Biochemist: The target is an integral membrane protein from Actinomadura.

Target sequence: MTSATTAAVIRAVKRARRPSAATRRMAAARRLAAPAVAAALCAYGAAMWHAGGTAPPRTGTALVDAATTADVNGQVTQAISALFSYNYLDPGRTDTAVRLSLTPAGRSQYTRMFAPTRQAADKQKAILTTTVTHSGVTSLKGGRARVLVYADQRSATSAGGSPSSSGTVILVHAERVKDTWKIGRIDTFT

Starting binder sequence: MVEEFLEALKNAKNMDPEEQAKIFPELFKVLVEMDESGEVSEEEIERLLREFATQKAEFKKKNA

Computed backbone of the complex, before any changes:
């Protein structure tokens, strides 16, 4: 196993930032540099995934793990999108997500975390939209899962505020409750 | 590996917003793989996530 591909991609990102001369040239050819870095990162991930996925099939445990991984990933990303989206004209939609997606401990944390944002959205008549664009289940053991989430968050007001779009990272700690996955803790690092 | 990631993140933070939008998701995927591998402790990953999150461009517009 070698991390040379990961190091090469990180180095390519560092090189793409080379001082002014490279930046000016890269401005004109930036489409090529960015796709190349993205392609290298995707090839690394695909190569690592294919090596693991094309190996002899693991026992039925491996198949169950893959299906469970997909289930938790889907439920967590849907939950995060709903929990961090808010329409001041329809607050009940967010309230429903809270009830369905969070454990009691998660509800306590989330309410405290999101209350200032919700209050500001109500005052500003804002609609907040969160879309998960990337995610990964990095640990899945004993009905508990660790999920890293990359989300795009946008806000809009009737006053015509500029929509912001950005990647934000969220670490989600989920646990299985009966037939569903619920979120017990959310780390936002802000 | 951690040091190299932090250097890449520092360089990416100084890119223009259009390039950041393309690069940050790829750096995120590297973080996922680092965390999944178990070769970096969860505490270190959380430190890297905090550094990742300190980029601030996207929510400067919350004051409208």
């Amino acid at each position: 196993m070698t991390s040379a591909t990961t190091a090469a991609v990180i180095r390519a990102v560092k090189r793409a930032r080379r001082p002014s001369a490279a930046t000016r040239r890269m401005a004109a050819a930036r489409r090529l540099a960015a796709p190349a870095v993205a392609a290298a990162l995707c090839a690394y991930g695909a190569a690592m995934w294919h090596a693991g996925g094309t190996a002899p099939p693991r026992t039925g445990t491996a198949l169950v793990d893959a299906a469970t991984t997909a289930d938790v990933n889907g439920q967590v990303t849907q939950a995060i999108s709903a929990l961090f989206s808010y329409n001041y004209l329809d607050p009940g939609r967010t309230d429903t997500a809270v009830r369905l997606s969070l454990t009691p401990a998660g509800r306590s944390q989330y309410t405290r975390m999101f209350a200032p944002t919700r209050q500001a959205a109500d005052k500003q008549k804002a609609i907040l939209t969160t879309t998960v664009t990337h995610s990964g289940v990095t640990s899945l053991k004993g009905g508990r899962a660790r999920v890293l989430v990359y989300a795009d968050q946008r806000s809009a007001t009737s006053a015509g505020g500029s929509p912001s779009s950005s990647g934000t990272v969220i670490l989600v700690h989920a646990e299985r409750v009966k037939d569903t996955w619920k979120i017990g803790r959310i780390d936002t690092f802000t | 590996m951690v040091e190299e990631f932090l250097e890449a993140l520092k360089n990416a933070k100084n890119m223009d917003p259009e390039e950041q939008a393309k690069i940050f998701p790829e750096l995120f995927k590297v973080l996922v793989e680092m965390d999944e591998s178990g070769e970096v402790s969860e505490e270190e990953i959380e430190r890297l996530l905090r550094e990742f999150a300190t980029q601030k461009a996207e929510f400067k517009k919350k004051n409208a």

Structural biologist: Every structure and every effect on binding discussed here is predicted by computation, not measured.

Biochemist: What does T54K/K61R do to the binder?

Structural biologist: Predicted binding is essentially unchanged. Both positions lie in helix 3, and neither holds a lasting contact with the target before or after, although the binder sits a little differently. The starting design remains the parent sequence.

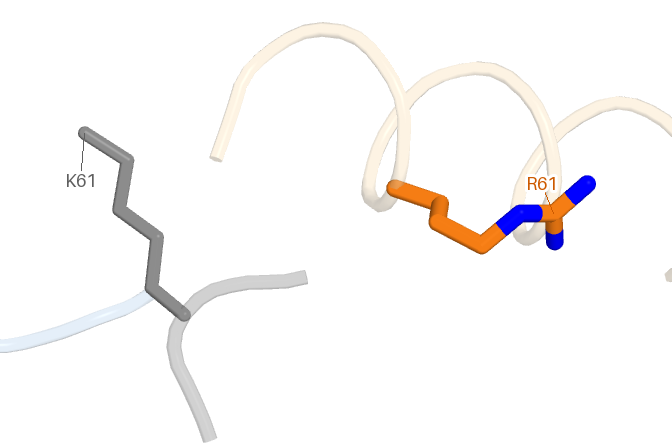
K61R, with the old binder laid onto the new pose and no target residue near enough to draw; close-ups show old side chains in gray, new ones in orange and target residues in blue. These views use one predicted model apiece and draw its polar contacts as dashes; the text follows the consensus of the predictions, so the two can differ.

Biochemist: How about K10L/E39Q/F59P?

Structural biologist: That variant is predicted to destabilize the complex severely, and it cannot be placed reliably on the target. Binder K10 and F59 have no steady contacts to lose, and loop residue E39 only grazes target M1. Proline at 59 may disrupt helix 3, but the swaps are not tested separately.

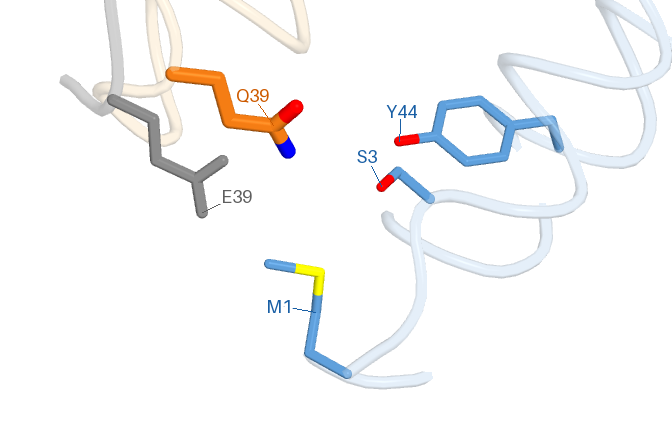
E39Q laid onto the parent's pose, with target M1, S3 and Y44.

Biochemist: And N14Y/I23Y/D35Q?

Structural biologist: It is computed to be strongly unfavorable, again with no dependable binding geometry. In the parent's helix 2, D35 hydrogen-bonds to target T138 and forms a salt bridge with target R146, which neutral glutamine cannot reproduce. Binder I23 rests against target V37 and N14 brushes R17, so the bulky tyrosines could also contribute.

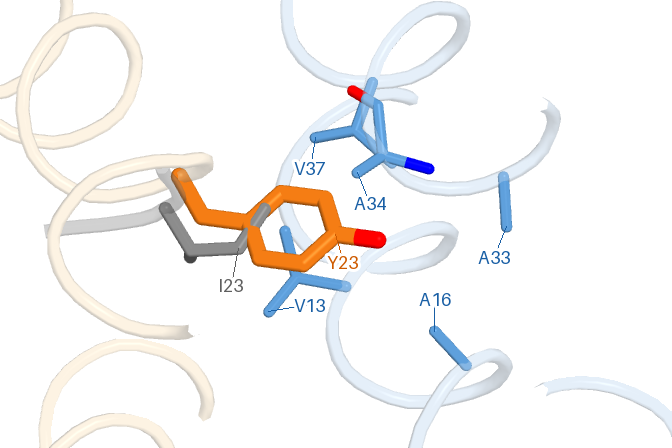
I23Y laid onto the parent's pose, with target V13, A16, A33, A34 and V37.

Biochemist: What happens with E33A/E36A/K56V?

Structural biologist: Predicted binding is improved, and this becomes the parent sequence. In helix 2, A33 gains contact with target M48, while A36 still meets T138. In helix 3, V56 settles against target Y150 and G167, where lysine had no stable partner. The binder repositions, bringing its K60 to target D152 in a salt bridge and its A64 to S165, while its E46 leaves L171 and its L49 leaves V169. Compact nonpolar side chains plausibly fit these surfaces better than long charged ones, though no single swap can take the credit.

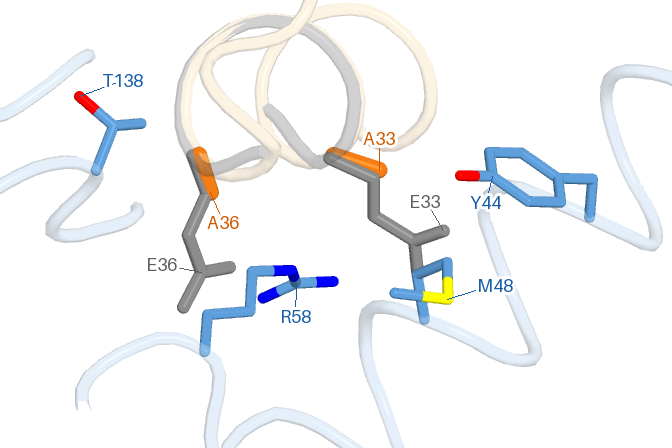
E33A and E36A, with the old binder laid onto the new pose, near target Y44, M48, R58 and T138.

Biochemist: What comes of K29W/A36H, both in helix 2?

Structural biologist: The pair is predicted to be harmless, without being helpful. Binder position 29 trades contact with target W49 for H134 and S135, and H36 adds a hydrogen bond to the backbone of target T138. Both sites apparently have room for a ring, but the parent stays.

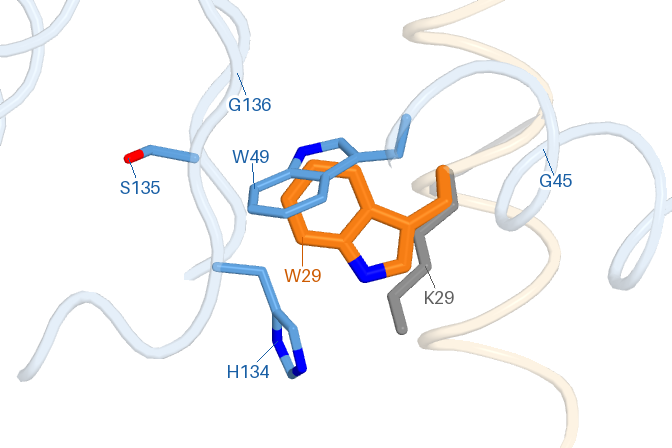
K29W, with the old binder laid onto the new pose, beside target G45, W49, H134, S135 and G136.

Biochemist: And if the swaps are E4A/K29R?

Structural biologist: Predicted binding stays about level, so neither is kept. In helix 1, A4 loses the contact glutamate made with target L41. Binder R29 hydrogen-bonds to target H134 instead of leaning on W49, and the binder moves somewhat. Position 29 seems able to accept different partners.

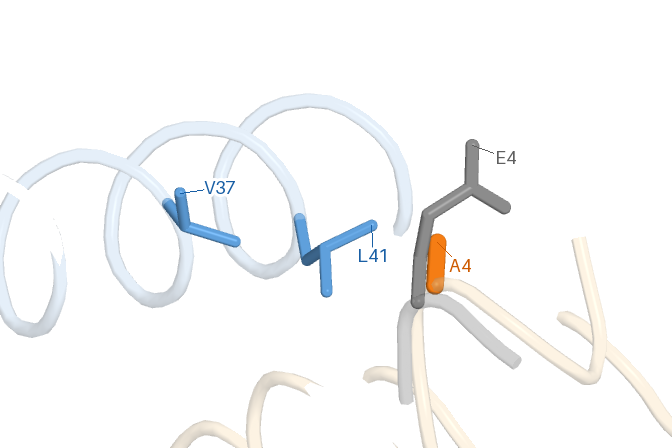
E4A, with target V37 and L41.

Biochemist: How does L31N/E42S/R50D fare?

Structural biologist: It is predicted to be very harmful, leaving no trustworthy arrangement of the complex. Serine cannot maintain binder E42's salt bridge with target R146. Aspartate replaces R50, whose long side chain lies against target F189. Binder L31 only skims target L148, but a polar asparagine there might weaken the binder's own core. Any of these could matter.

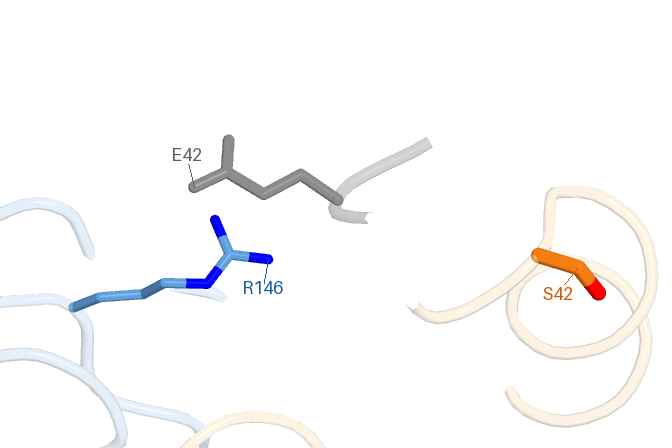
E42S laid onto the parent's pose, with target R146.

Biochemist: What about D35W/A36S/K61L?

Structural biologist: Predicted binding is reduced. Binder W35 lies against target T138, R146 and L171, but aspartate's hydrogen bond and salt bridge are gone. S36 makes only glancing contacts around target T138, and L61 loses a faint touch on S165. Elsewhere, binder L31 gains target L148 while F28 loses V169. My inference is that bulk at 35 substitutes poorly for the polar pairing, although the other swaps may share the blame.

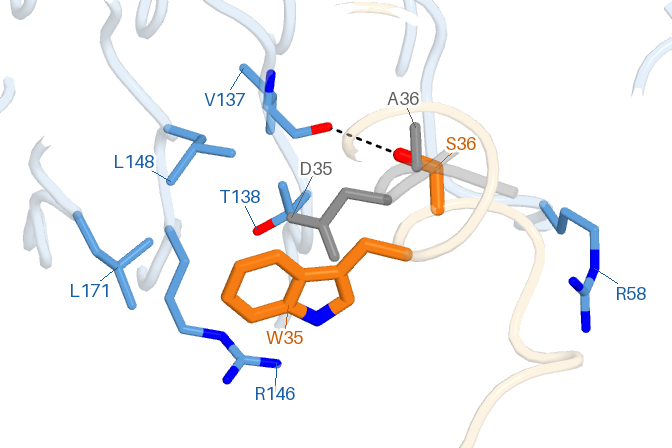
D35W and A36S, with target R58, V137, T138, R146, L148 and L171.

Biochemist: What is the effect of E46R/A64P?

Structural biologist: This variant is predicted to stabilize the complex and takes over as the parent sequence. Binder E46, in helix 3, sat near the like charge of target D187. Arginine turns that into a salt bridge and retains contact with F189, though it approaches the target's positive R185. At the binder's tail, P64 meets target S165 just as alanine did. Relieving the acid-acid repulsion is a plausible explanation, but proline's share is unknown.

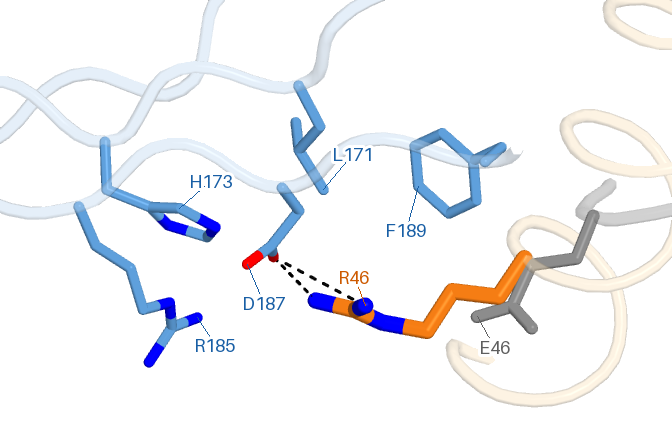
E46R, with target L171, H173, R185, D187 and F189.

Biochemist: What does N14S/T54K/K61R do on that background?

Structural biologist: It is computed to be neutral, and the parent stands. In helix 1, S14 gains a hydrogen bond to target R17. Binder K54 gives up a slight touch on target T190, R61 brushes S165 as lysine did, and A53 loses V169. The swapped positions look peripheral.

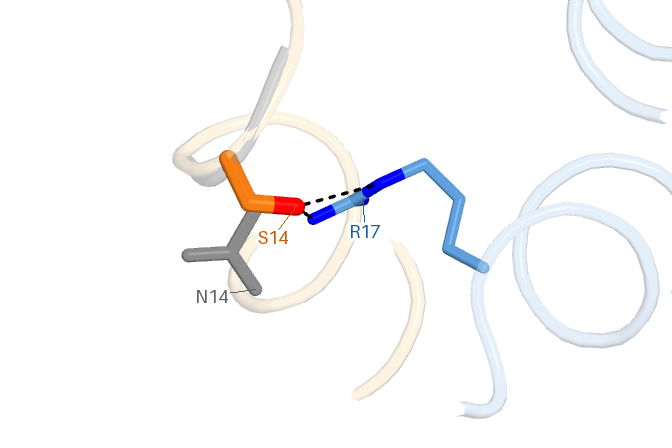
N14S, with the old binder laid onto the new pose, beside target R17.

Biochemist: And N14S/A53G?

Structural biologist: Predicted binding hardly changes, so these are not carried forward. The binder adjusts its position, and S14 now just grazes target R18. Without alanine's methyl group, binder position 53 in helix 3 only skims target V169 and F189, suggesting that this small hydrophobic contact is dispensable.

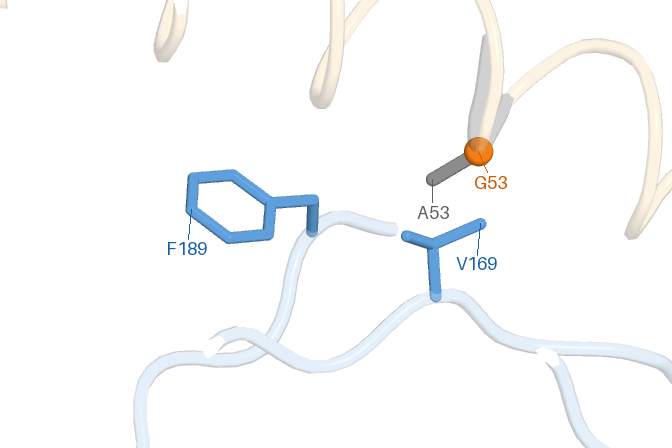
A53G, with the old binder laid onto the new pose, near target V169 and F189.

Biochemist: Where does P25I/R46H leave things?

Structural biologist: Predicted binding is about the same, and the parent is retained. In helix 2, I25 covers target H134 and Y150 as proline did. Binder H46 touches target D187 and F189, without the salt bridge but also without the repulsion from R185. Avoiding a negative charge at 46 may therefore matter more than supplying a positive one.

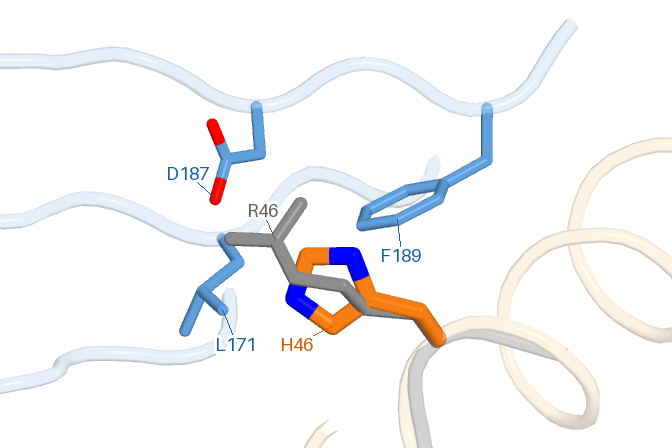
R46H, with the old binder laid onto the new pose, near target L171, D187 and F189.

Biochemist: What follows from F24I/R50Q/K60F?

Structural biologist: Together they are predicted to be harmless but bring no gain, so the parent stays. With the binder reseated, its I24 meets target Y150 more fully, while P25 loses that contact. Binder Q50 still lies against target F189. F60 stays on target S166 and G167 but forfeits lysine's salt bridge to D152 and backbone hydrogen bond to S165. Those polar links seem replaceable, at least in this combination.

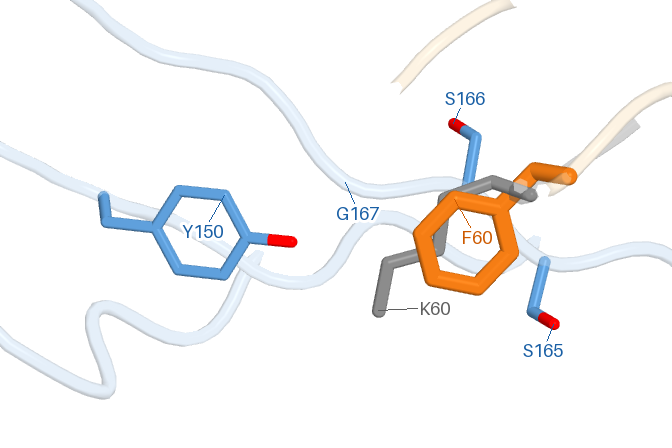
K60F, with the old binder laid onto the new pose, near target Y150, S165, S166 and G167.

Biochemist: How does R46H/F52W turn out?

Structural biologist: It is computed to be highly unfavorable. In helix 3, W52 still contacts target Y150 and V169, but the binder is displaced, and its P25 and F28 both lose Y150. Binder H46 keeps target F189 but not D187. Since histidine was tolerated alongside P25I, I suspect the larger tryptophan crowds the hydrophobic center of the interface.

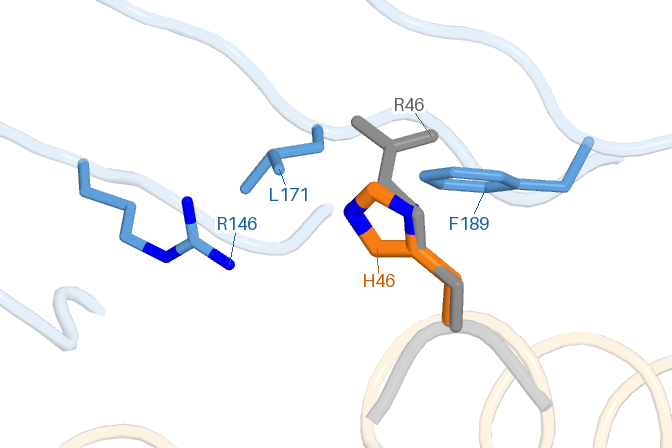
R46H, with the old binder laid onto the new pose, near target R146, L171 and F189.

Biochemist: And P25W/E26R/E39G?

Structural biologist: Predicted binding is sharply reduced. Binder W25 only grazes target H134 and S135, where proline sat against H134 and Y150. Positions 26 and 39 have no persistent target contact either way. The binder moves, breaking its E42 salt bridge with target R146 and its V56 contact with G167. As isoleucine was accepted at 25, tryptophan may be too large, though the charge reversal or a more flexible loop could contribute.

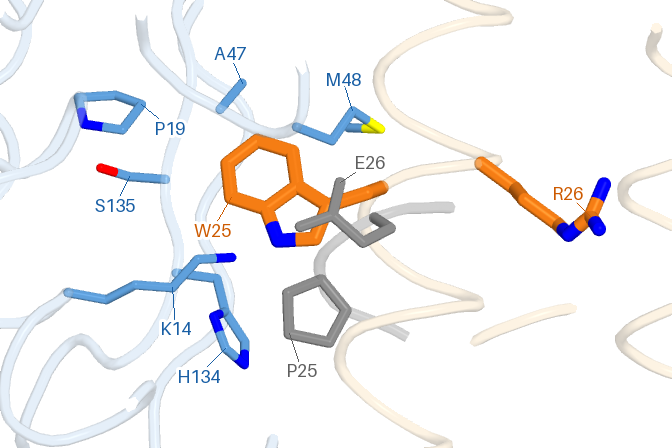
P25W and E26R, with the old binder laid onto the new pose, near target K14, P19, A47, M48, H134 and S135.

Biochemist: What about E4A/E39K?

Structural biologist: There is no appreciable change in predicted binding, and the parent is kept. In this parent, binder position 4 has no regular target partner with either side chain, and K39 in the loop merely brushes target A51. Neither acidic residue appears important.

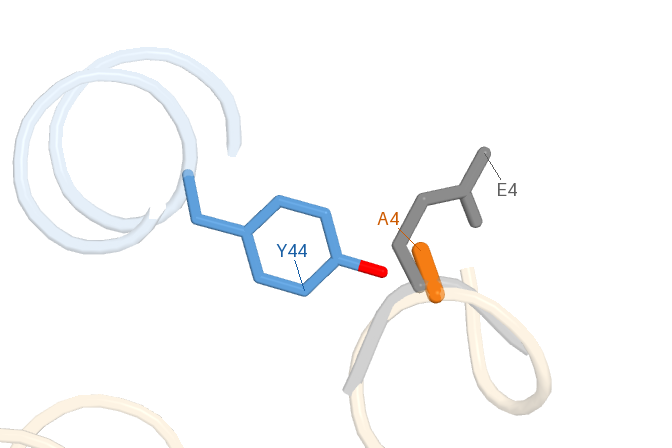
E4A, with the old binder laid onto the new pose, near target Y44.

Biochemist: Which design is best overall?

Structural biologist: The one carrying E33A/E36A/K56V and E46R/A64P. Its predicted binding is far better than that of the starting design, and its interface is modelled with confidence.

Final binder sequence: MVEEFLEALKNAKNMDPEEQAKIFPELFKVLVAMDASGEVSEEEIRRLLREFATQVAEFKKKNP

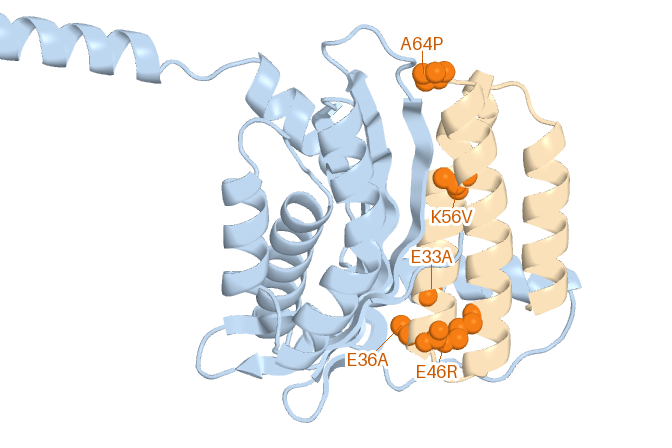
The whole final complex, with the target pale blue, the binder pale orange and side chains that differ from the start as orange spheres.

Biochemist: So what does this target want from a binder?

Structural biologist: The predictions favor helices 2 and 3 lying across the target's strands with a closely fitted hydrophobic center. Binder F28, V32, L49, F52 and V56 together cover the surface around target L148, Y150 and V169. They favor phenylalanine at 52, a modest nonpolar residue such as proline or isoleucine at 25, and valine at 56 together with alanines at 33 and 36, although 36 also accepts histidine.

Around that center, they favor acidic residues at binder 35 and 42 facing target R146, with D35 also hydrogen-bonding to T138. Opposite target D187, binder position 46 does well with arginine, and histidine can serve. Arginine or glutamine at 50 can rest on target F189, and lysine or phenylalanine at 60 on S166 and G167. Binder positions 4, 29, 54 and 61 look permissive.

The predictions argue against an acid at 46, removing the acids that face R146, tryptophan at 25, 35 or 52, and proline at 59 within helix 3. Each warning is an inference from swaps made in combination.